# Swapping antibody side chains against a ribbon-helix-helix protein

The target is a ribbon-helix-helix domain-containing protein from Aromatoleum.

Target sequence: MCEYFVKADPIQYEQRTRTIRIHGVLTSIRLENMVWDILAEMAEEEHCTTNHLVVSFHDEILAHRGEVPNFASFLRITCMRHLRRKLTAAERALPNEPAPAPQLAPPRIVAVAGRS

Starting antibody Fv: VH: DVQLQESGPSLVKPSQTLSLTCSVTGDSVDKKSWSWIRKFPGNRLEYMGFVHANGITRYNPSLKSRISITRDTSKNQYYLDLNSVTTEDTATYYCANGLGSYWGQGTLVTVSA VL: DIVLTQSPATLSVTPGNSVSLSCRASQSISNQLHWYQQKSHESPRLLIKYATTLMSGIPSRFSGSGSGTDFTLSINSVETEDFGMYFCQQSDSEHDTFGGGTKLEIK

In silico complex, binder last:
């Protein structure tokens, strides 16, 4: 367990700053490359660009809370929640129990999309 | 196998509202991002705006007072309303997903008296 | 608005030769630049996203390069089906914009 995590490719947790224009204001966001990769994956799933997705999160928070504190931390947590939802979905898709009659399934944990 | 199809009038009088529908098959209108783009005579493209999966819209600033993009989940459609049109709004109108990887076939709208 | 300037406006080429199309942004847009092809009487087709990522189903003779303000679409060994309009689009600002286009035509 510890060896697996310690041997992770350092590029994954190297931080990269991207400057994203949000309502005309250049906003610098410093995130790990793995987090940027997960944001890009989420954007692909919503058929938008990564910048579209990031700005849409910003505006959703602003609409609900009136301010956007600690946005980098929000983006990291959102990526973790996204992966957890995919893992739940992947576990419910496994053929270890008979499928119920054609029904919409409840939430799934996301591990890796397409893993058999 | 996402498919988009524009529908609406081909002729609109000046000062009226141009209303177009995009019918989406193979994907959910409320779980993806969708856009409207138009091509003017002379092959100039203009990004008009789009709606995010969470419902937040973004509009071209030059159109912001006149444009509205809305969705109807029960029909799996999204809409363009462009108010107070002039002959300068004559164009081919396209619906597309937010990434631009799927497009409708386009519909020519002519604004004339 | 971020202005995208495409050059040349028209590019005449004999099939089999290679070409490069330019897109320049009025300010840095990092890699938020996408390339489209539009043939007569067709809808635009996304060729390349994020400056360099070739879309599935697009021939490998197409490639993209650049970041920041200067971007290039390259077509190696142009084929007859490649003639048409080419547009760049940016997604860096809250308002997306297109370039004015380059017409690729037979020489």
């Amino acid at each position: 367990m510890c060896e697996y995590f310690v041997k992770a490719d350092p590029i994954q947790y190297e931080q990269r700053t991207r400057t994203i224009r949000i309502h005309g204001v250049l906003t610098s966001i410093r995130l790990e490359n793995m987090v940027w990769d997960i944001l890009a994956e989420m954007a692909e799933e919503e058929h938008c660009t990564t910048n579209h997705l990031v700005v849409s999160f910003h505006d959703e928070i602003l609409a609900h809370r009136g301010e956007v504190p600690n946005f980098a931390s929000f983006l990291r947590i959102t990526c973790m929640r996204h992966l957890r939802r995919k893992l739940t979905a992947a576990e419910r898709a496994l053929p270890n129990e008979p499928a119920p009659a054609p029904q919409l399934a409840p939430p799934r944990i996301v591990a890796v999309a397409g893993r058999s | 196998d996402v498919q988009l199809q524009e529908s609406g009038p081909s002729l609109v009088k000046p000062s009226q509202t141009l209303s177009l529908t995009c019918s989406v098959t193979g994907d959910s209108v409320d779980k993806k991002s969708w856009s409207w783009i138009r091509k003017f005579p002379g092959n100039r493209l203009e990004y008009m705006g789009f709606v995010h999966a969470n419902g937040i819209t973004r509009y071209n600033p030059s159109l912001k007072s006149r444009i509205s993009i809305t969705r109807d989940t029960s029909k799996n459609q999204y809409y363009l309303d462009l108010n107070s049109v002039t002959t300068e709004d004559t164009a081919t109108y396209y619906c597309a997903n937010g990434l631009g990887s799927y497009w409708g076939q386009g519909t020519l709208v002519t604004v004339s008296a | 608005d971020i202005v995208l300037t495409q050059s040349p406006a028209t590019l005449s080429v004999t099939p089999g030769n290679s070409v490069s199309l330019s897109c320049r942004a009025s300010q840095s847009i990092s890699n938020q630049l996408h390339w489209y092809q539009q043939k007569s009487h067709e809808s635009p087709r996304l060729l390349i996203k994020y400056a360099t990522t070739l879309m599935s189903g697009i021939p490998s003779r197409f490639s993209g390069s650049g970041s920041g303000t200067d971007f290039t679409l390259s077509i190696n060994s142009v084929e007859t089906e490649d003639f048409g309009m080419y547009f760049c689009q940016q997604s860096d600002s809250e308002h997306d914009t297109f370039g004015g286009g380059t017409k690729l035509e037979i020489k």

Nothing here is measured: the structures and the effects on binding are all computed predictions.

## 1. Heavy p.His52Asn

Heavy His52 (numbered sequentially along each chain) sits in CDR-H2 against target His52 and Ser56. What happens with asparagine there?

The swap is predicted to be severely damaging, so the starting design remains the parent, the best design so far. The mutant cannot be placed reliably on the target. A small amide probably cannot cover the surface that the ring does.

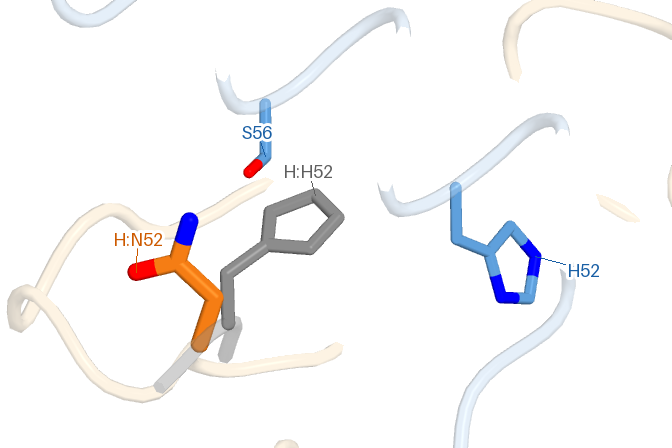
Heavy p.His52Asn overlaid on the parent's pose, with the old side chain gray, the new one orange, and target His52 and Ser56 blue. Dashes in these pictures mark polar contacts in a single prediction; only those that persist from model to model count as bonds in the text.

## 2. Heavy p.Ile56His

Heavy Ile56 in CDR-H2 rests against target Asp59. How does histidine compare?

This mutant is a far poorer predicted binder and is dropped. Its contacts are uncertain. Although histidine can pair with an acid, the site may depend more on isoleucine's nonpolar shape.

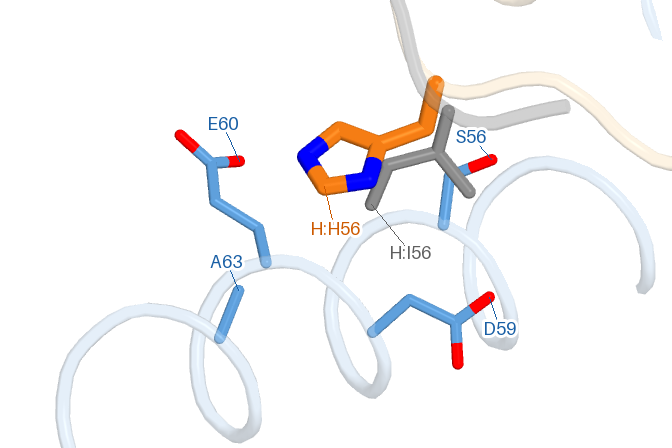
Heavy p.Ile56His with target Ser56, Asp59, Glu60 and Ala63.

## 3. Light p.Tyr50Arg

Light Tyr50 in CDR-L2 touches target Thr49 and hydrogen-bonds to the backbone of target Thr50. What does arginine do here?

It is predicted to impair binding, and the parent stays. No dependable arrangement of the complex emerges. A flexible, charged chain may be a poor substitute for a ring that supplies both a flat surface and a well-placed hydroxyl.

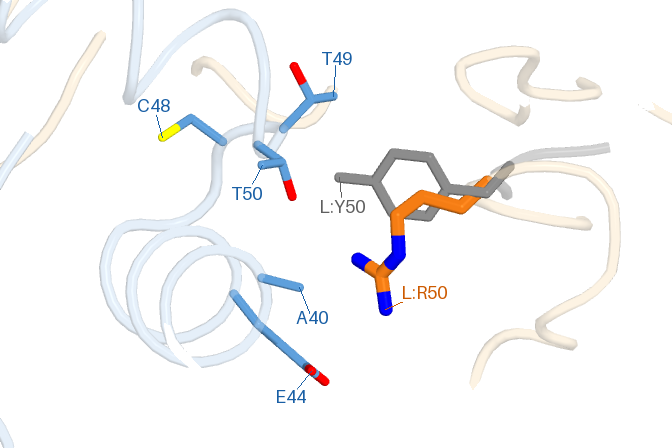
Light p.Tyr50Arg with target Glu44, Thr49 and Thr50.

## 4. Heavy p.Gly98Arg

Heavy Gly98 in CDR-H3 hydrogen-bonds to target His47, backbone to backbone. What follows from adding an arginine side chain?

Predicted binding is greatly impaired, so glycine is kept. The model cannot settle on a placement. Backbones must approach closely to bond, and a bulky side chain plausibly holds them apart or bends the loop.

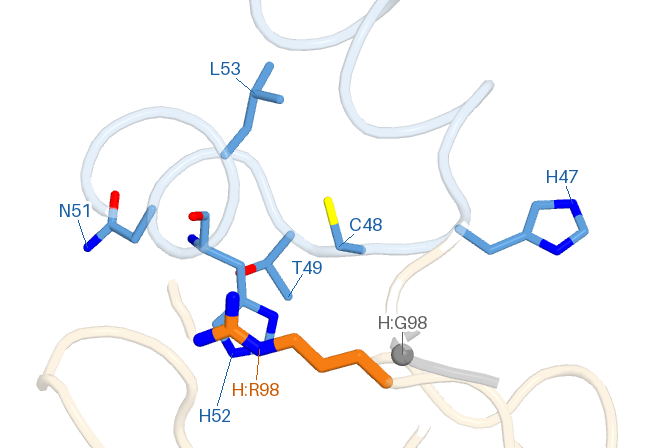
Heavy p.Gly98Arg overlaid on the parent's pose, with target His47, Cys48, Thr49 and His52.

## 5. Light p.Asp92Thr

Light Asp92 in CDR-L3 forms a salt bridge with target Arg21 and a hydrogen bond with target Asn51. How does threonine fare?

The swap is predicted to be damaging and is not kept. The new contacts are unclear, but neutral threonine cannot form a salt bridge, which is the likely cost.

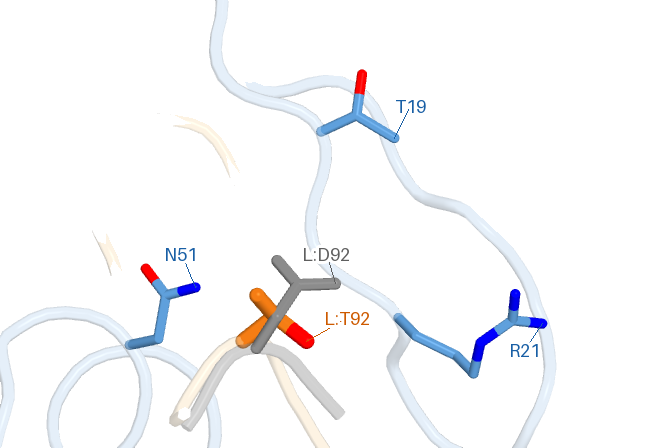
Light p.Asp92Thr with target Thr19, Arg21 and Asn51.

## 6. Light p.Asp96Asn

Light Asp96 in CDR-L3 hydrogen-bonds to target His52. What if the acid becomes its amide, asparagine?

The result is a much poorer predicted binder, and the parent stands. There is no trustworthy view of the complex. Because the side chains are so similar in size, the loss suggests that target His52 favors a charged hydrogen-bond acceptor.

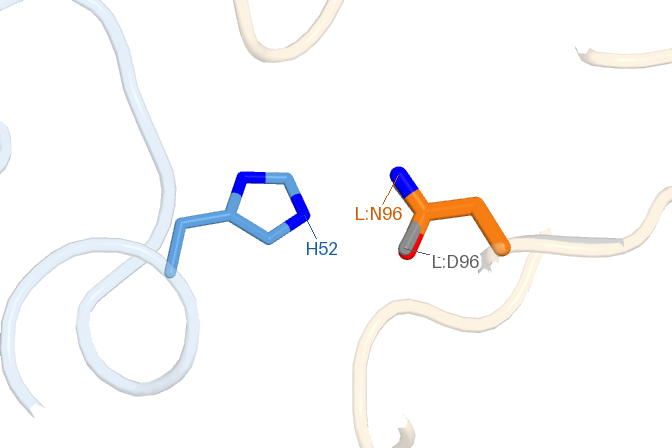
Light p.Asp96Asn overlaid on the parent's pose, with target His52.

## 7. Light p.Ser30Arg

Light Ser30 in CDR-L1 makes no lasting contact with the target. What does the longer arginine bring?

It is predicted to impair binding, so serine remains. With the mutant's placement uncertain, contacts do not explain this. One possibility is repulsion from nearby target Arg16 and Arg18.

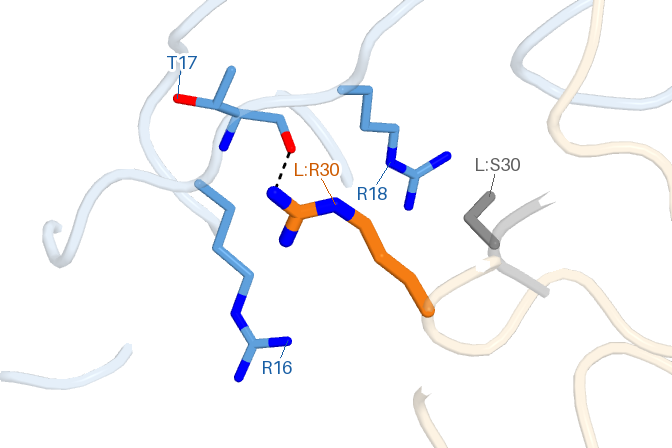
Light p.Ser30Arg with target Arg16, Thr17 and Arg18.

## 8. Heavy p.Phe50Tyr

Heavy Phe50 in CDR-H2 lies against target His52. What difference does tyrosine's hydroxyl make?

The mutant is a poorer predicted binder and is set aside. How it sits on the target is unresolved. The hydroxyl may crowd its neighbors or be buried without a partner.

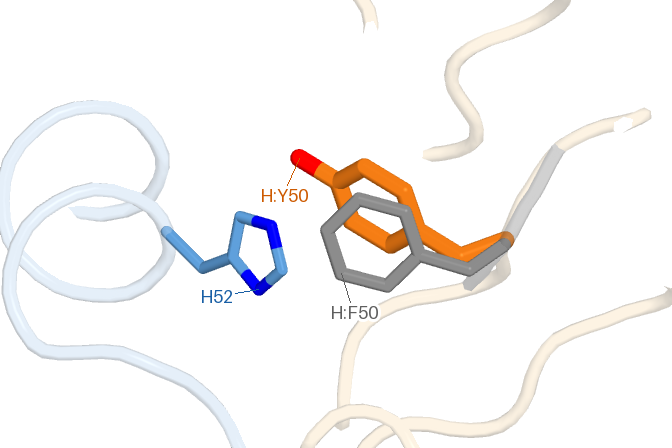
Heavy p.Phe50Tyr overlaid on the parent's pose, with target His52.

## 9. Heavy p.Ser33Asn

Heavy Ser33 in CDR-H1 shares a main-chain hydrogen bond with target Glu46. How does asparagine behave here?

It is predicted to be highly damaging, leaving the parent unchanged. No reliable complex is found. Although the bond needs no side chain, it may leave room for only a small one.

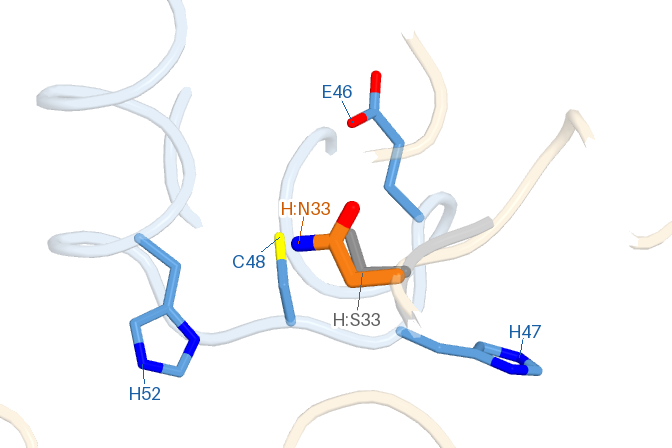
Heavy p.Ser33Asn overlaid on the parent's pose, with target Glu46, His47, Cys48 and His52.

## 10. Heavy p.Leu99Val

Heavy Leu99 in CDR-H3 nestles against target His47 and Cys48, and its backbone bonds to that histidine's backbone. What happens with valine?

The swap is predicted to impair binding and is discarded. Its contacts cannot be read with confidence. Valine is also hydrophobic, but being shorter and branched near the backbone, it probably misses surface that leucine reaches.

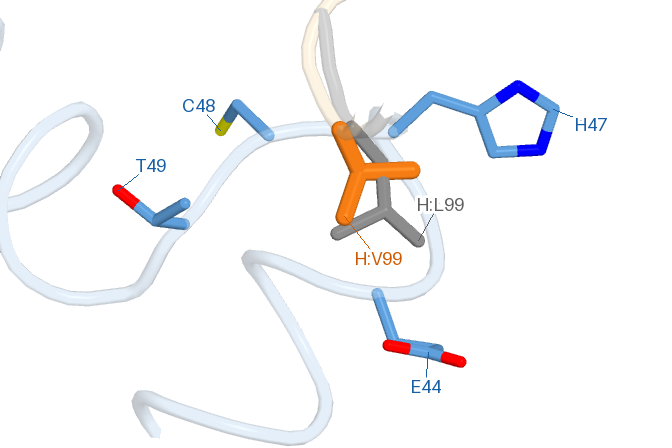
Heavy p.Leu99Val with target Glu44, His47, Cys48 and Thr49.

## 11. Heavy p.Lys32Arg

Heavy Lys32 in CDR-H1 lies along target Glu45, Glu46 and His47. How does arginine, with the same charge, compare?

The swap is predicted to be advantageous, and this mutant becomes the parent. Heavy Arg32 still touches target Glu46 and His47 and now hydrogen-bonds to the backbone of target Glu45. Its longer reach and broad guanidinium group likely allow that bond while keeping a positive charge beside the acidic patch.

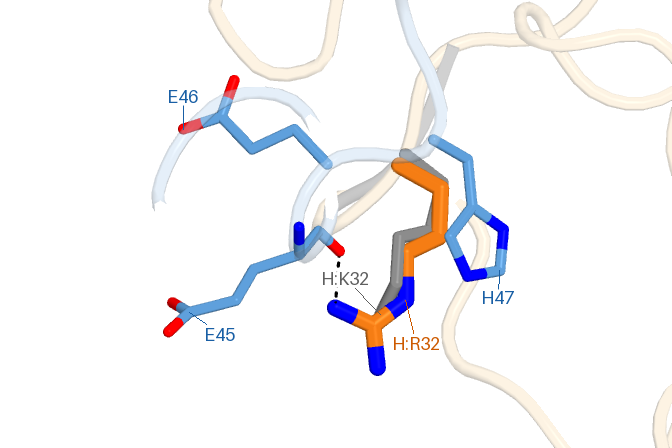
Heavy p.Lys32Arg with target Glu45, Glu46 and His47.

## 12. Heavy p.Arg58Tyr

Heavy Arg58 in CDR-H2 forms a salt bridge with target Asp59 in the starting design, but in the parent it only grazes target His52 and Val55. What does tyrosine do here?

It is predicted to improve binding and is carried into the new parent. The tyrosine lies against target His23, Val55 and Asp59 and hydrogen-bonds to that aspartate. The backbone of light Ser93 also gains a hydrogen bond to target His52. A rigid ring with a polar tip seems to suit this partly nonpolar, partly charged surface.

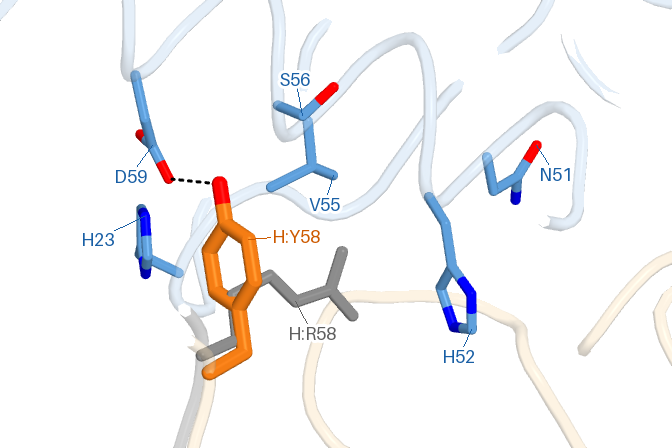
Heavy p.Arg58Tyr with target His23, His52, Val55 and Asp59.

## 13. Light p.Thr53Tyr

Light Thr53 in CDR-L2 has no consistent partner on the target. What comes of a larger tyrosine?

This mutant is a poorer predicted binder, so threonine stays. Tyrosine finds no regular partner either. Meanwhile, light Ser91 loses contact with target His52, and light Ser93 loses a hydrogen bond to the backbone of target Arg21. The added bulk may shift the light chain without offering anything in return.

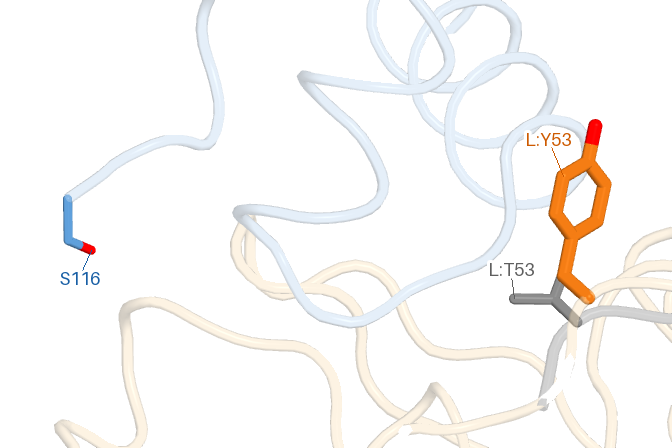
Light p.Thr53Tyr with target Ser116.

## 14. Heavy p.Tyr58Ile

Heavy Tyr58 in CDR-H2 spans target His23, Val55 and Asp59, hydrogen-bonding to the aspartate. How does isoleucine fare?

It is predicted to impair binding sharply, and tyrosine is retained. Isoleucine touches only target Val55. The backbone of light Ser91 gains a bond to target Asn51, but heavy His52, heavy Ala53 and light Gln32 lose contact with target Cys48, Glu46 and Asn51, respectively. Hydrophobicity alone apparently cannot replace tyrosine's reach and hydroxyl.

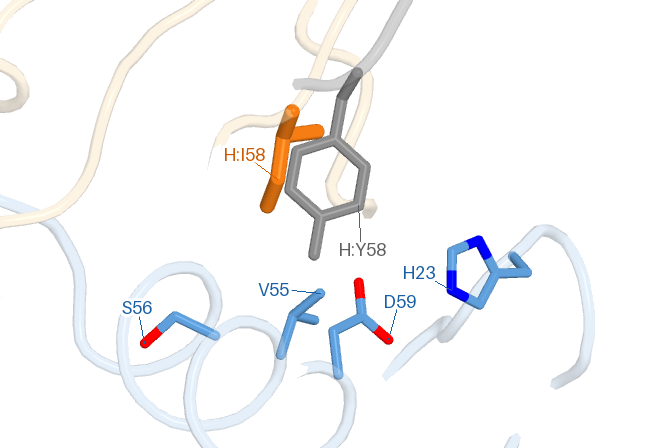
Heavy p.Tyr58Ile with target His23, Val55, Ser56 and Asp59.

## 15. Light p.Gln27Asp

Light Gln27 in CDR-L1 hydrogen-bonds to target Arg21 in the parent. What if it becomes aspartate?

The mutant is a better predicted binder and takes over as parent. The hydrogen bond becomes a salt bridge, and this charge pairing is the likely benefit. Elsewhere, heavy Ser33 and Leu99 gain contact with target Cys48 and Thr49, respectively. Heavy Ala53 loses touch with target Glu46, and light Ser93 loses its bond to the backbone of target Arg21.

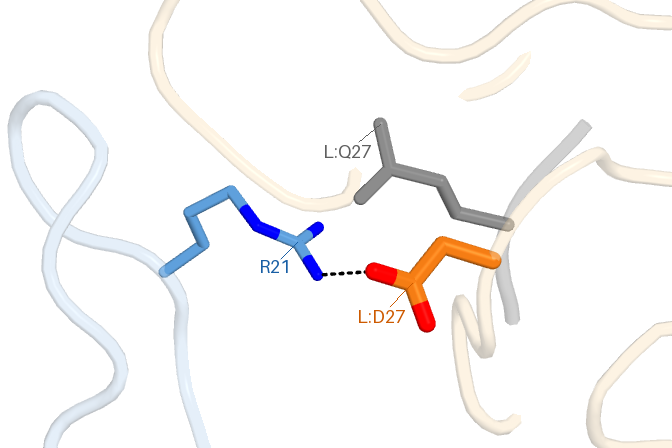
Light p.Gln27Asp with target Arg21.

## 16. Heavy p.Phe50Leu

Heavy Phe50 in CDR-H2 still meets target His52. What does leucine change?

The swap is predicted to be damaging and is not adopted. Leucine keeps that contact, heavy His52 also comes to touch target His52, and heavy Tyr58 gains a bond to the backbone of target Val55. However, heavy His52 loses hydrogen bonds to target Glu46 and Ser56, and heavy Ser33 parts from target Cys48. Taken with the tyrosine mutant, this suggests that a plain phenyl ring holds its neighbors in place best.

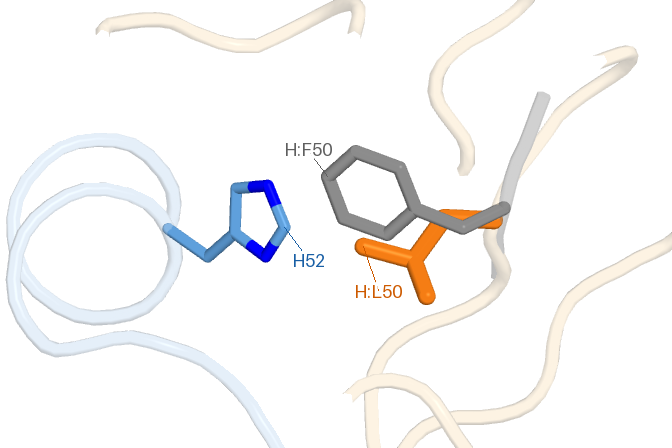
Heavy p.Phe50Leu with target His52.

## 17. Light p.Glu94Val

Light Glu94 in CDR-L3 leans on target His23, hydrogen-bonding to both its side chain and its backbone. How does nonpolar valine compare?

It is predicted to be tolerated, with no clear gain, so the parent stays. Valine instead touches target His52 and Val55. Heavy Tyr58 picks up target Ser56, and light Ser93 regains its bond to the backbone of target Arg21. The new contacts may roughly offset the lost ones.

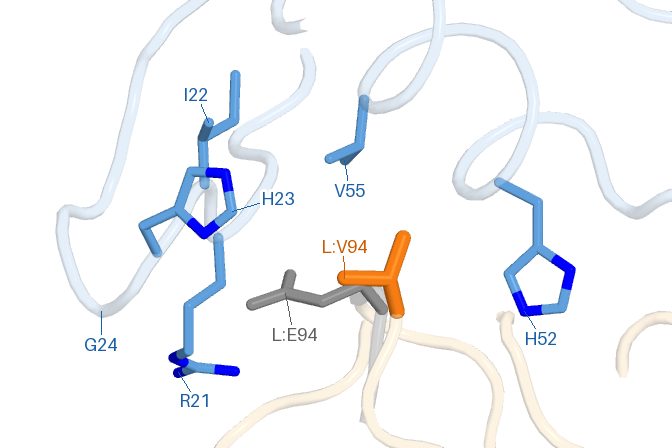
Light p.Glu94Val with target His23, Gly24, His52 and Val55.

## 18. Light p.Ser93Asp

Light Ser93 in CDR-L3 touches target Arg21 and bonds through its own backbone to target His52. What does aspartate's charge do?

Predicted binding is essentially unchanged, and serine is kept. Aspartate makes the same contacts, with no salt bridge to the arginine. A nearby opposite charge seemingly adds little without the geometry to pair.

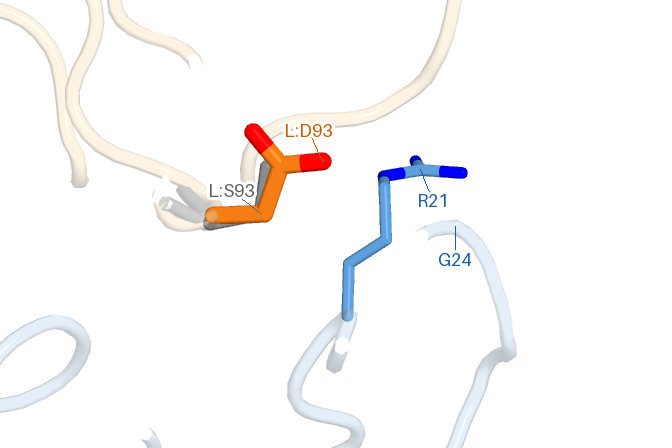
Light p.Ser93Asp with target Arg21 and Gly24.

## What this target wants from a binder

The best design overall is mutant 15, which carries heavy p.Lys32Arg, heavy p.Arg58Tyr and light p.Gln27Asp. It is a far better predicted binder than the starting antibody, and its interface is modelled with confidence.

Final sequence: VH: DVQLQESGPSLVKPSQTLSLTCSVTGDSVDKRSWSWIRKFPGNRLEYMGFVHANGITYYNPSLKSRISITRDTSKNQYYLDLNSVTTEDTATYYCANGLGSYWGQGTLVTVSA VL: DIVLTQSPATLSVTPGNSVSLSCRASDSISNQLHWYQQKSHESPRLLIKYATTLMSGIPSRFSGSGSGTDFTLSINSVETEDFGMYFCQQSDSEHDTFGGGTKLEIK

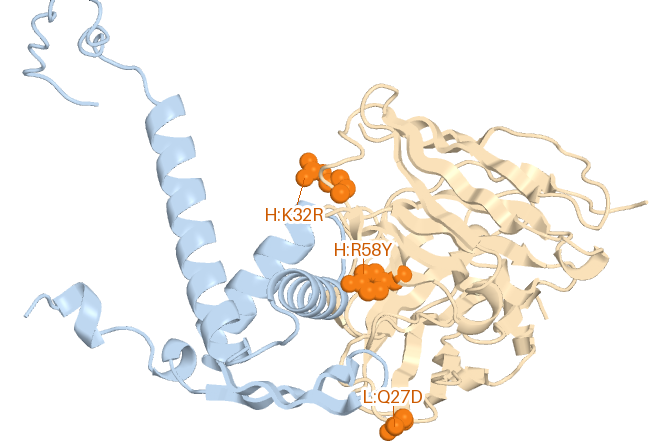
The whole final complex, with the target pale blue, the binder pale orange and side chains that differ from the start as orange spheres.

The predictions favor a close backbone fit to target Glu46 and His47, with small residues at heavy 33 and 98 and leucine at heavy 99. Around target His52, they favor phenylalanine at heavy 50, histidine at heavy 52 and aspartate at light 96. Even conservative swaps in this core are predicted to impair binding.

Farther out, they favor arginine at heavy 32 beside target Glu45 and Glu46, and aspartates at light 27 and 92 to pair with target Arg21. Tyrosines at heavy 58 and light 50 each combine surface contact with a hydrogen bond, while isoleucine at heavy 56 lies against target Asp59 and Glu60. Light 93 and 94 appear more forgiving.

The predictions argue against crowding the backbone contacts, removing the charge at light 92 or 96, and trading interface rings for nonaromatic side chains. They also disfavor arginine at light 30 and tyrosine at light 53, so a position without target contacts is not necessarily free to change.